# Reading a minibinder interface on a Vibrionaceae DNA-binding protein

The target, a DNA-binding protein from Vibrionaceae: MSDTNLPIERKPLSELIDVKPTQISPDLDEKLTQNNQVLANKSIMEIDHQTKTPTPFFSVDSLASSIGTDRKPFRALMAEAADGEVKKINNEYLIRSDITKQFLQERSEQPRSCGERARIEATRNIVNEASKLQYERVIALLNKDQGDE

The starting design, a 94-residue minibinder: MIYRLTIRVYDKDGEYKEVEVPFSDPVKVTVPFKDAEVTVEVKDLDGETFDVIVIQKYGGKVTKVEFKLRLGRQVLIMFDEGLPYFAVISIEEE

The two are predicted to dock like this:
């Protein structure tokens, strides 16, 4: 009598996401925790089917705080810039990283004050670091899923 | 038009469960996975972009995620930065 329980077939995450093998920072979890204290990034990404390139999303309220601007007008500005492609986690609005980066680039070219210039530049650095860390997090998941790339 | 909703949920070790559901009308799918439950609701906005609601229940906490999803795109949601469950949601034409 043969009683066979076959395990659920595992489809590798690499079928969905195609990222280059990259050296993962040895202190990634600590860096993610520190980064989230400054720019909340609720860990949501959008992945294009053809390119399989992940695009992270960042908290609009955290961005407003980092820039030093009022949250309510900023939410309205970002919703317009995103043309309705804003995501929401438990009432917190998130916006695509590329829209965020474009907005910060444009404001860095026409800052309203020296103080605003400094805050915009600091925010650009934080957004770039967050993007890098989220990318490394995806690679870490891929490494666990595959085992031997 | 008939579409296919694909839901993959992973644990922190890379073990996963996948569900594919054909739909042409709004659909709601519940995927139990270990100690978690993920419910995905899809409303057809215009056949190219869909309103998606994902509700994750884990450890006595409820997380609700809302987004628009375009054909040819996938959304990866990492619930709670401390781990351990994430989901990949996509919609394709049949």
């Amino acid at each position: 009598m043969s009683d066979t329980n076959l395990p659920i077939e595992r489809k590798p995450l690499s079928e969905l996401i195609d990222v280059k093998p990259t050296q993962i920072s040895p202190d990634l979890d600590e860096k993610l925790t520190q980064n989230n204290q400054v720019l909340a990034n609720k860990s949501i990404m959008e992945i294009d089917h053809q390119t399989k390139t992940p695009t992270p999303f960042f908290s609009v309220d955290s961005l407003a705080s980092s820039i030093g601007t009022d949250r309510k007008p900023f939410r309205a500005l970002m919703a317009e810039a995103a043309d309705g492609e804003v995501k929401k986690i438990n009432n917190e609005y998130l916006i695509r990283s590329d829209i965020t980066k474009q907005f910060l680039q444009e404001r860095s070219e026409q800052p309203r004050s020296c103080g605003e210039r400094a805050r915009i530049e600091a925010t650009r650095n934080i957004v770039n670091e967050a993007s890098k860390l989220q990318y490394e997090r995806v690679i870490a998941l891929l490494n666990k899923d595959q085992g031997d790339e | 038009m008939i579409y296919r909703l694909t839901i993959r949920v992973y644990d922190k070790d890379g073990e996963y469960k996948e569900v594919e559901v054909p739909f042409s009308d709004p659909v709601k799918v519940t995927v139990p996975f270990k100690d978690a439950e993920v419910t995905v609701e899809v409303k057809d906005l215009d056949g190219e972009t869909f309103d998606v609601i994902v509700i994750q229940k884990y450890g006595g906490k409820v997380t609700k995620v809302e987004f628009k999803l375009r054909l040819g795109r996938q959304v990866l949601i990492m619930f709670d930065e401390g781990l351990p469950y994430f989901a990949v949601i996509s919609i394709e034409e049949e």

The binder's strand 7 pairs backbone to backbone with target residues S43 to H49, and its strand 6 pairs with target K88 and N90. Other binder side chains reach the target's helical L13, L16, R137 and L141. Every structure and every verdict on binding here comes from computation, not from experiment.

## 1. V65→W and E66→D

Q: In the binder's strand 6, V65 rests against target I89, while E66 touches target K88 and pairs with its backbone. What do V65→W and E66→D do?

A: The mutant ranks worse, with no reliable binding arrangement predicted. Tryptophan may be too bulky, and aspartate generally suits strands poorly, but either edit could be responsible.

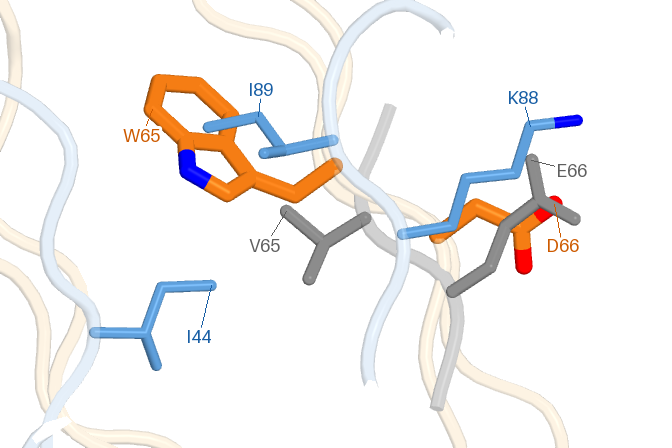
V65→W and E66→D beside target I44, K88 and I89, with old side chains gray, new ones orange and target residues blue. Throughout, dashed lines are the polar contacts of just the one model drawn; the text follows the consensus of the predictions, so the two can differ.

## 2. K12→G and Y16→G

Q: The binder's loop residue K12 grazes target K144. Its strand 2 residue Y16 lies against target R10 and K11, hydrogen bonding to the K11 backbone. How do K12→G and Y16→G fare?

A: The ranking is about the same, so the starting design remains the current lead. G12 still grazes K144, and G16 only brushes R10. Binder Y10 now bonds to the K11 backbone, which may compensate.

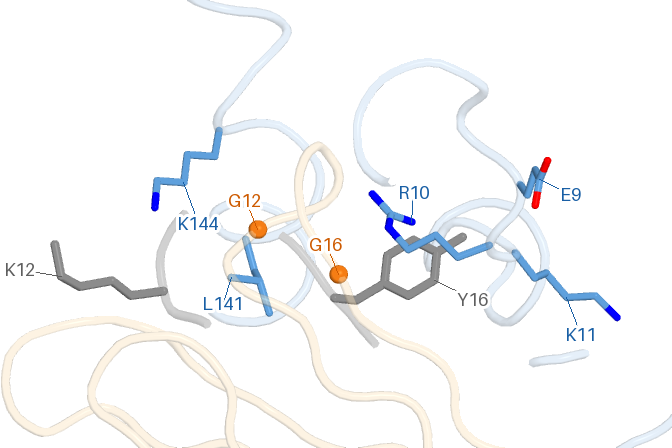
Y16→G and K12→G with target R10, K11 and K144.

## 3. F67→E and L76→M

Q: Binder F67, in strand 6, leans on target K87. L76, in strand 7, pairs with the target's M45 backbone and touches I47. What follows from F67→E and L76→M?

A: This mutant ranks far worse, and its placement on the target is uncertain. Glutamate might complement a lysine, but it sacrifices a large nonpolar surface, while methionine is floppier than leucine. Their effects cannot be separated.

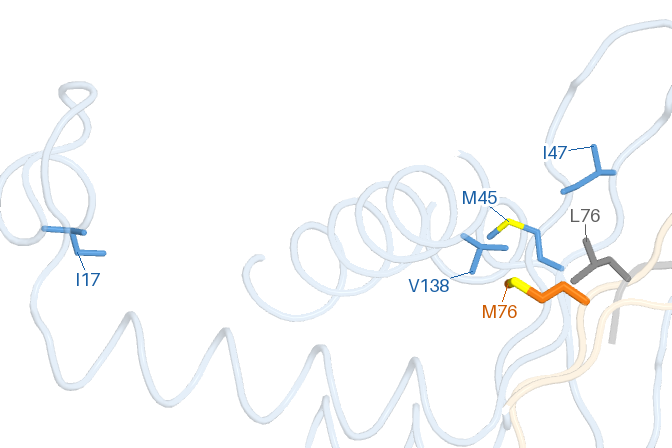
L76→M near target M45, I47 and V138.

## 4. M78→F

Q: Binder M78, in strand 7, pairs with the target's S43 backbone and contacts S43, M45 and R137. How does M78→F compare?

A: It ranks better and becomes the current lead. The binder repositions, and F78 keeps S43 and R137 while trading M45 for L141. A broad, rigid ring probably fills the space between target strand and helix more fully. Binder R8 also gains a hydrogen bond to the target's I17 backbone, and binder R73 a salt bridge to target E85.

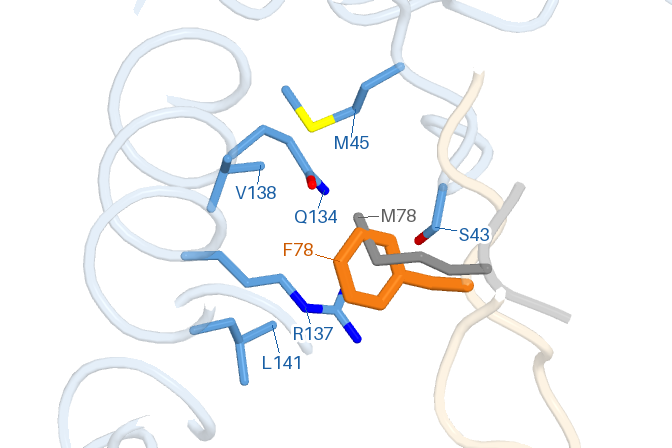
M78→F among target S43, M45, R137 and L141.

## 5. E15→D

Q: E15, in the binder's strand 2, makes no lasting contact with the target. Does E15→D change the ranking?

A: The mutant ranks about level, and the current lead stays. D15 also stays clear of the target and keeps the negative charge, which probably explains the tie.

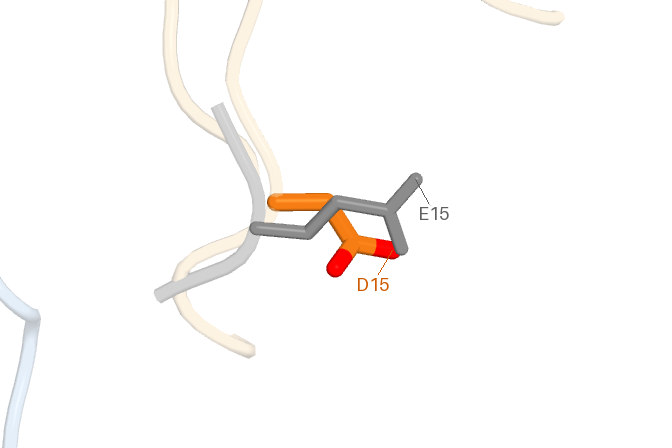
E15→D, with no target residue near enough to draw.

## 6. R8→A and F78→V

Q: The binder's R8, in strand 1, bonds to the target's I17 backbone, and F78 touches target S43, R137 and L141. Where do R8→A and F78→V land?

A: Far worse than the current lead. A8 loses its hold on the target, and V78 keeps S43 and R137 but misses L141. The binder moves, breaking the pairing of its G72 with target H49. This mutant alone cannot apportion the loss.

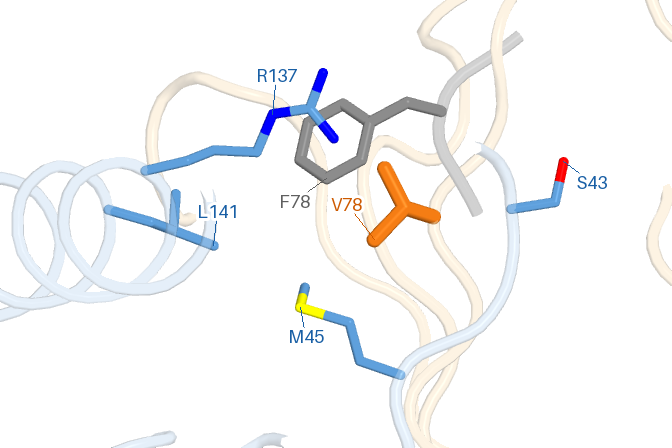
F78→V with target S43, M45, R137 and L141.

## 7. F67→Y and L76→F

Q: Binder F67 sits against target K87, and L76 meets target M45 and I47. What happens with F67→Y and L76→F?

A: The design ranks far worse, and no dependable complex emerges. The added hydroxyl or the larger ring may fit poorly. As in mutant 3, both positions change together, so we cannot say which is sensitive.

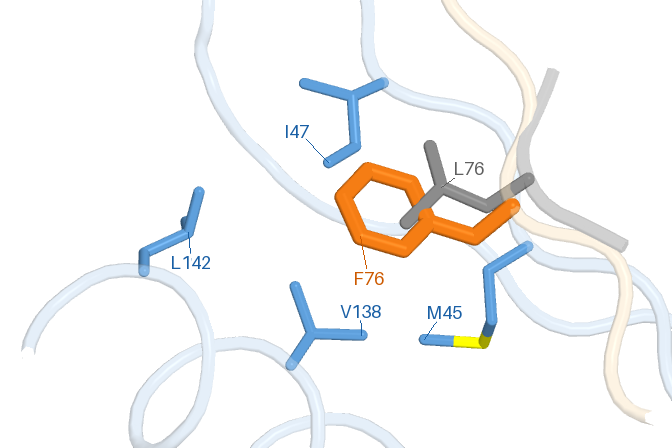
L76→F near target M45, I47, V138 and L142.

## 8. Y10→W and E92→Q

Q: In the current lead, the binder's Y10 (strand 1) touches target P21, and its E92 (strand 8) touches target K11. What comes of Y10→W and E92→Q?

A: The ranking hardly moves, and neither edit is kept. W10 reaches target I17 as well as P21, while Q92 loses contact. A gain may offset a loss, or both may matter little.

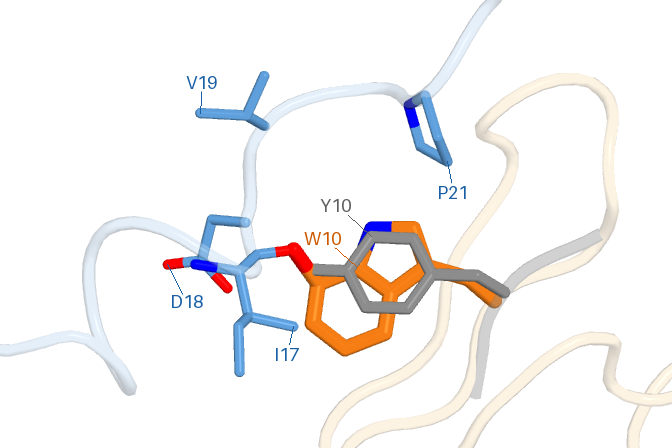
Y10→W beside target I17 and P21.

## 9. R8→K and I89→V

Q: Binder R8 bonds to the target's I17 backbone, whereas binder I89, in strand 8, has no regular target partner. How do R8→K and I89→V rank?

A: About the same, leaving the current lead in place. K8 only skims I17, V89 stays off the interface, and binder K12 gains a salt bridge to target D29. The R8 hydrogen bond appears dispensable.

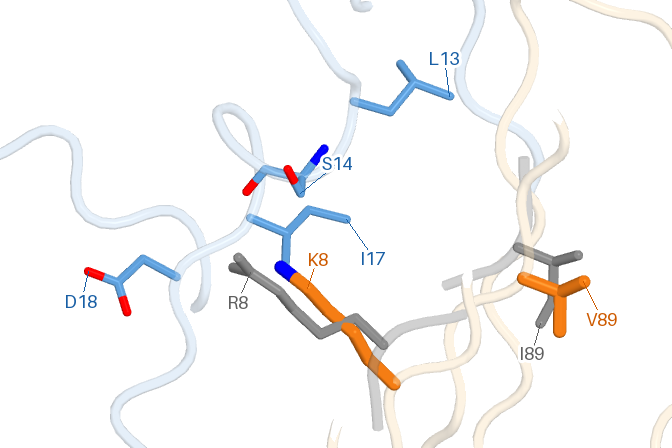
R8→K and I89→V, with target L13, S14, I17 and D18.

## 10. I77→L

Q: Binder I77, in strand 7, makes only glancing contact with target S43. What is the effect of I77→L?

A: The mutant ranks worse. Yet L77 and binder V75 both gain contact with target I44, so the contacts do not explain the result. Isoleucine branches close to the backbone, which may support the pairing strand better.

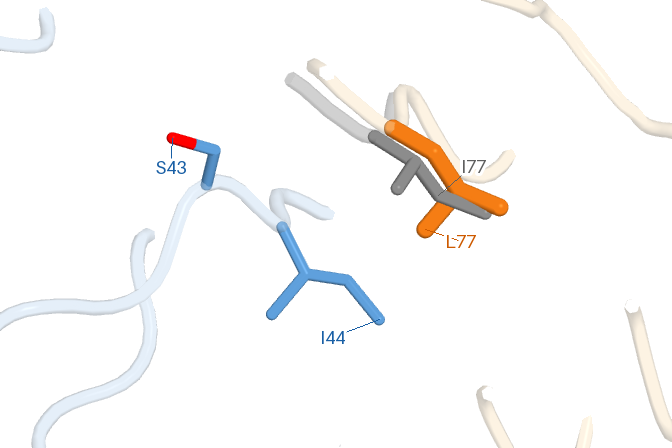
I77→L next to target S43 and I44.

## 11. F78→V

Q: Binder F78 spans target S43, R137 and L141. What does F78→V do by itself?

A: It ranks far worse. V78 retains the backbone pairing with S43 but falls short of L141, and the displaced binder again loses the link between its G72 and target H49. Valine is probably too small here, and this edit alone could account for mutant 6.

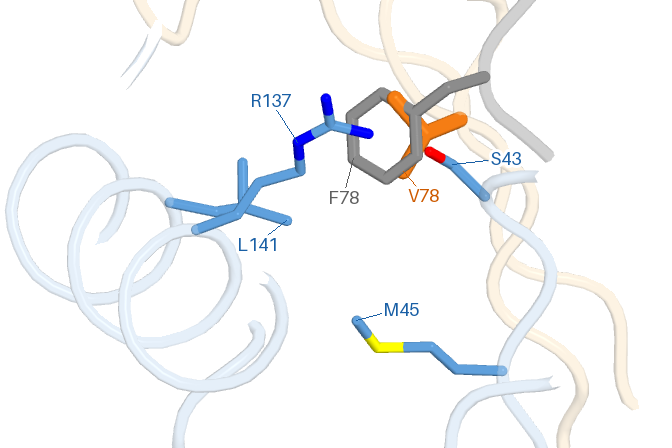
F78→V alone, with target S43, M45, R137 and L141.

## 12. F78→M and I89→Y

Q: Binder F78 has those same three target neighbors, and binder I89 has none. How does the design respond to F78→M and I89→Y?

A: The result ranks far worse. The binder settles differently, though M78 still reaches S43, R137 and L141, and Y89 stays away from the target. Together with mutant 4, this suggests that the ring's shape matters beyond which residues it touches. Y89 may also contribute by disturbing the binder's fold.

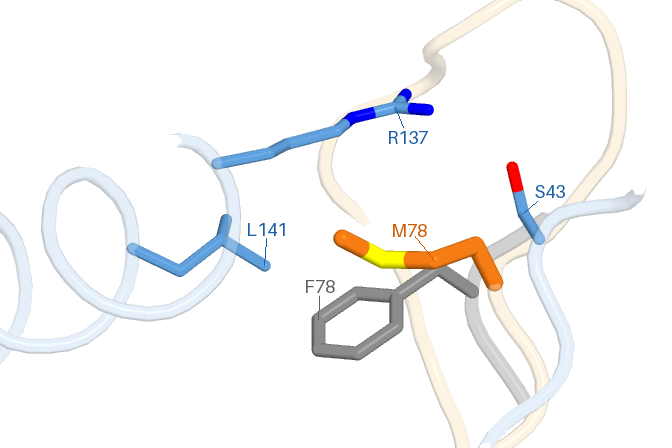
F78→M with target S43, R137 and L141, the old binder laid onto the new pose.

## 13. Q74→H and F86→S

Q: Binder Q74, in strand 7, pairs with the target's I47 backbone and touches L13, L16 and H49. Binder F86, in strand 8, contacts target L141. What do Q74→H and F86→S bring?

A: The mutant ranks better, and both edits enter the current lead. H74 keeps the pairing and lies against L16 and I47, while S86 scarcely reaches L141. As the binder reorients, its Y10 meets L141 and hydrogen bonds to target D145. The smaller serine may make room for this, or histidine may fit better; neither edit is tested alone.

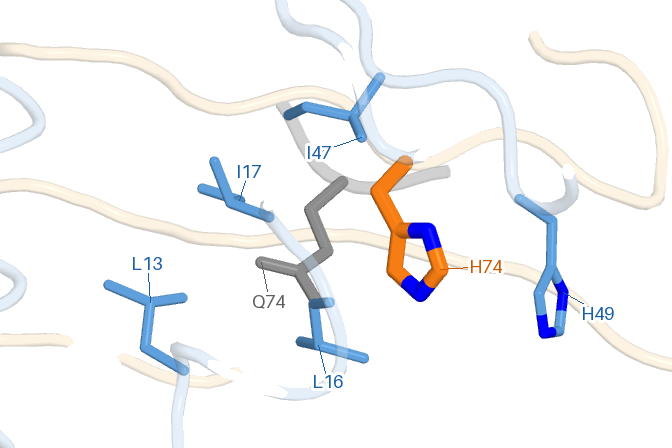
Q74→H among target L13, L16, I47 and H49.

## 14. D80→G and A87→R

Q: Neither the binder's loop residue D80 nor its strand 8 residue A87 holds a target contact. What about D80→G and A87→R?

A: This pair ranks better and is carried forward. G80 forms a backbone hydrogen bond with target N41, while R87 stays off the interface. Binder K68 also gains a hydrogen bond to target K87. Glycine's flexibility plausibly lets the strand pairing extend, though R87 could help indirectly.

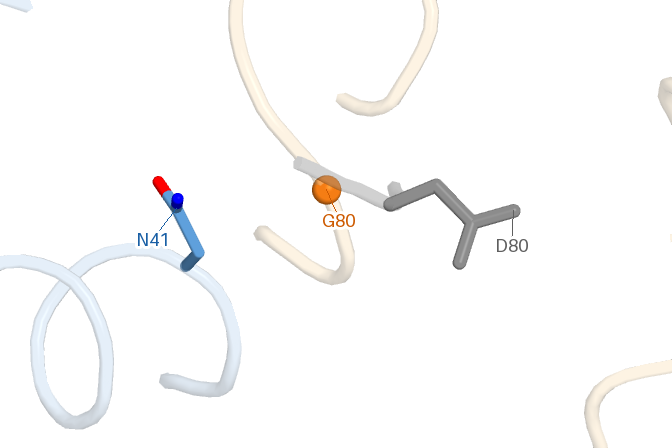
D80→G beside target N41.

## 15. P22→I and G82→N

Q: Binder P22, in strand 2, has no persistent target contact, and the binder's loop residue G82 just brushes target R137. How do P22→I and G82→N turn out?

A: They rank worse, so the current lead stands. Neither new residue engages the target, and the binder loses its K68 bond to target K87 and its R73 contact with target I47. Replacing proline or glycine may alter the binder's backbone shape, but the cause is unclear.

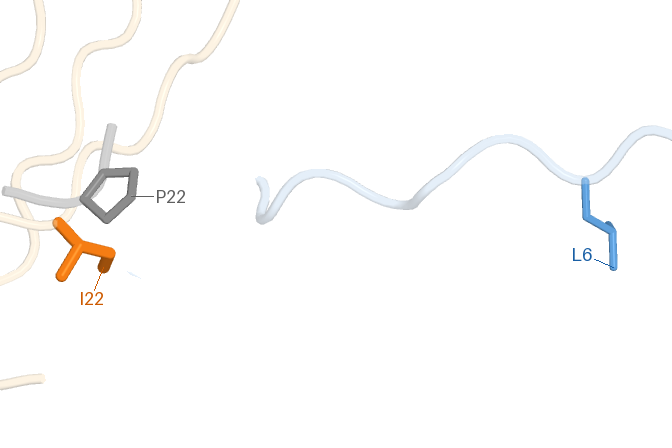
P22→I near target L6.

## What the target wants

The best design comes from mutant 14 and carries Q74→H, M78→F, D80→G, F86→S and A87→R. It ranks far better than the start, with a confidently predicted interface.

Its sequence: MIYRLTIRVYDKDGEYKEVEVPFSDPVKVTVPFKDAEVTVEVKDLDGETFDVIVIQKYGGKVTKVEFKLRLGRHVLIFFGEGLPYSRVISIEEE

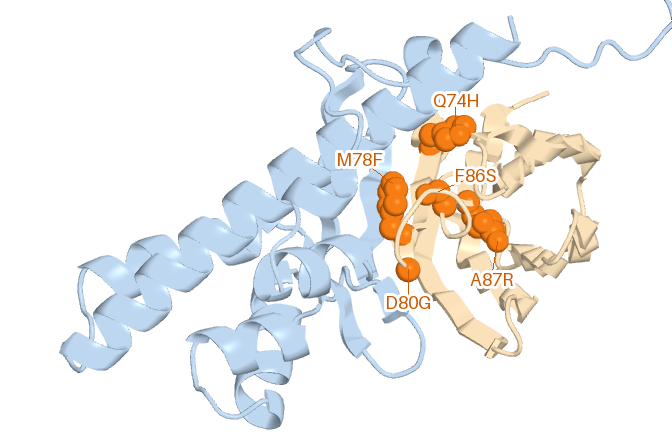
The whole final complex, with the target pale blue, the binder pale orange and side chains that differ from the start as orange spheres.

The predictions favor a binder that extends the target's strands. Binder G72, H74, L76, F78 and G80 pair with target H49, I47, M45, S43 and N41, respectively, while binder K64 and E66 pair with target N90 and K88.

Among binder side chains, the clearest preference is phenylalanine at 78, which finally rests against target Q134 and R137. Isoleucine is favored over leucine at 77. Positive R73 complements target E46 and D48, and Y10, L83 and S86 cover target L141. H74 with S86, and G80 with R87, are supported only as pairs.

The predictions argue against valine or methionine at binder position 78, and against the paired replacements tried at 65 and 66, 67 and 76, and 22 and 82. The edits in mutants 2, 5, 8 and 9, away from the pairing strands, make little difference to predicted binding.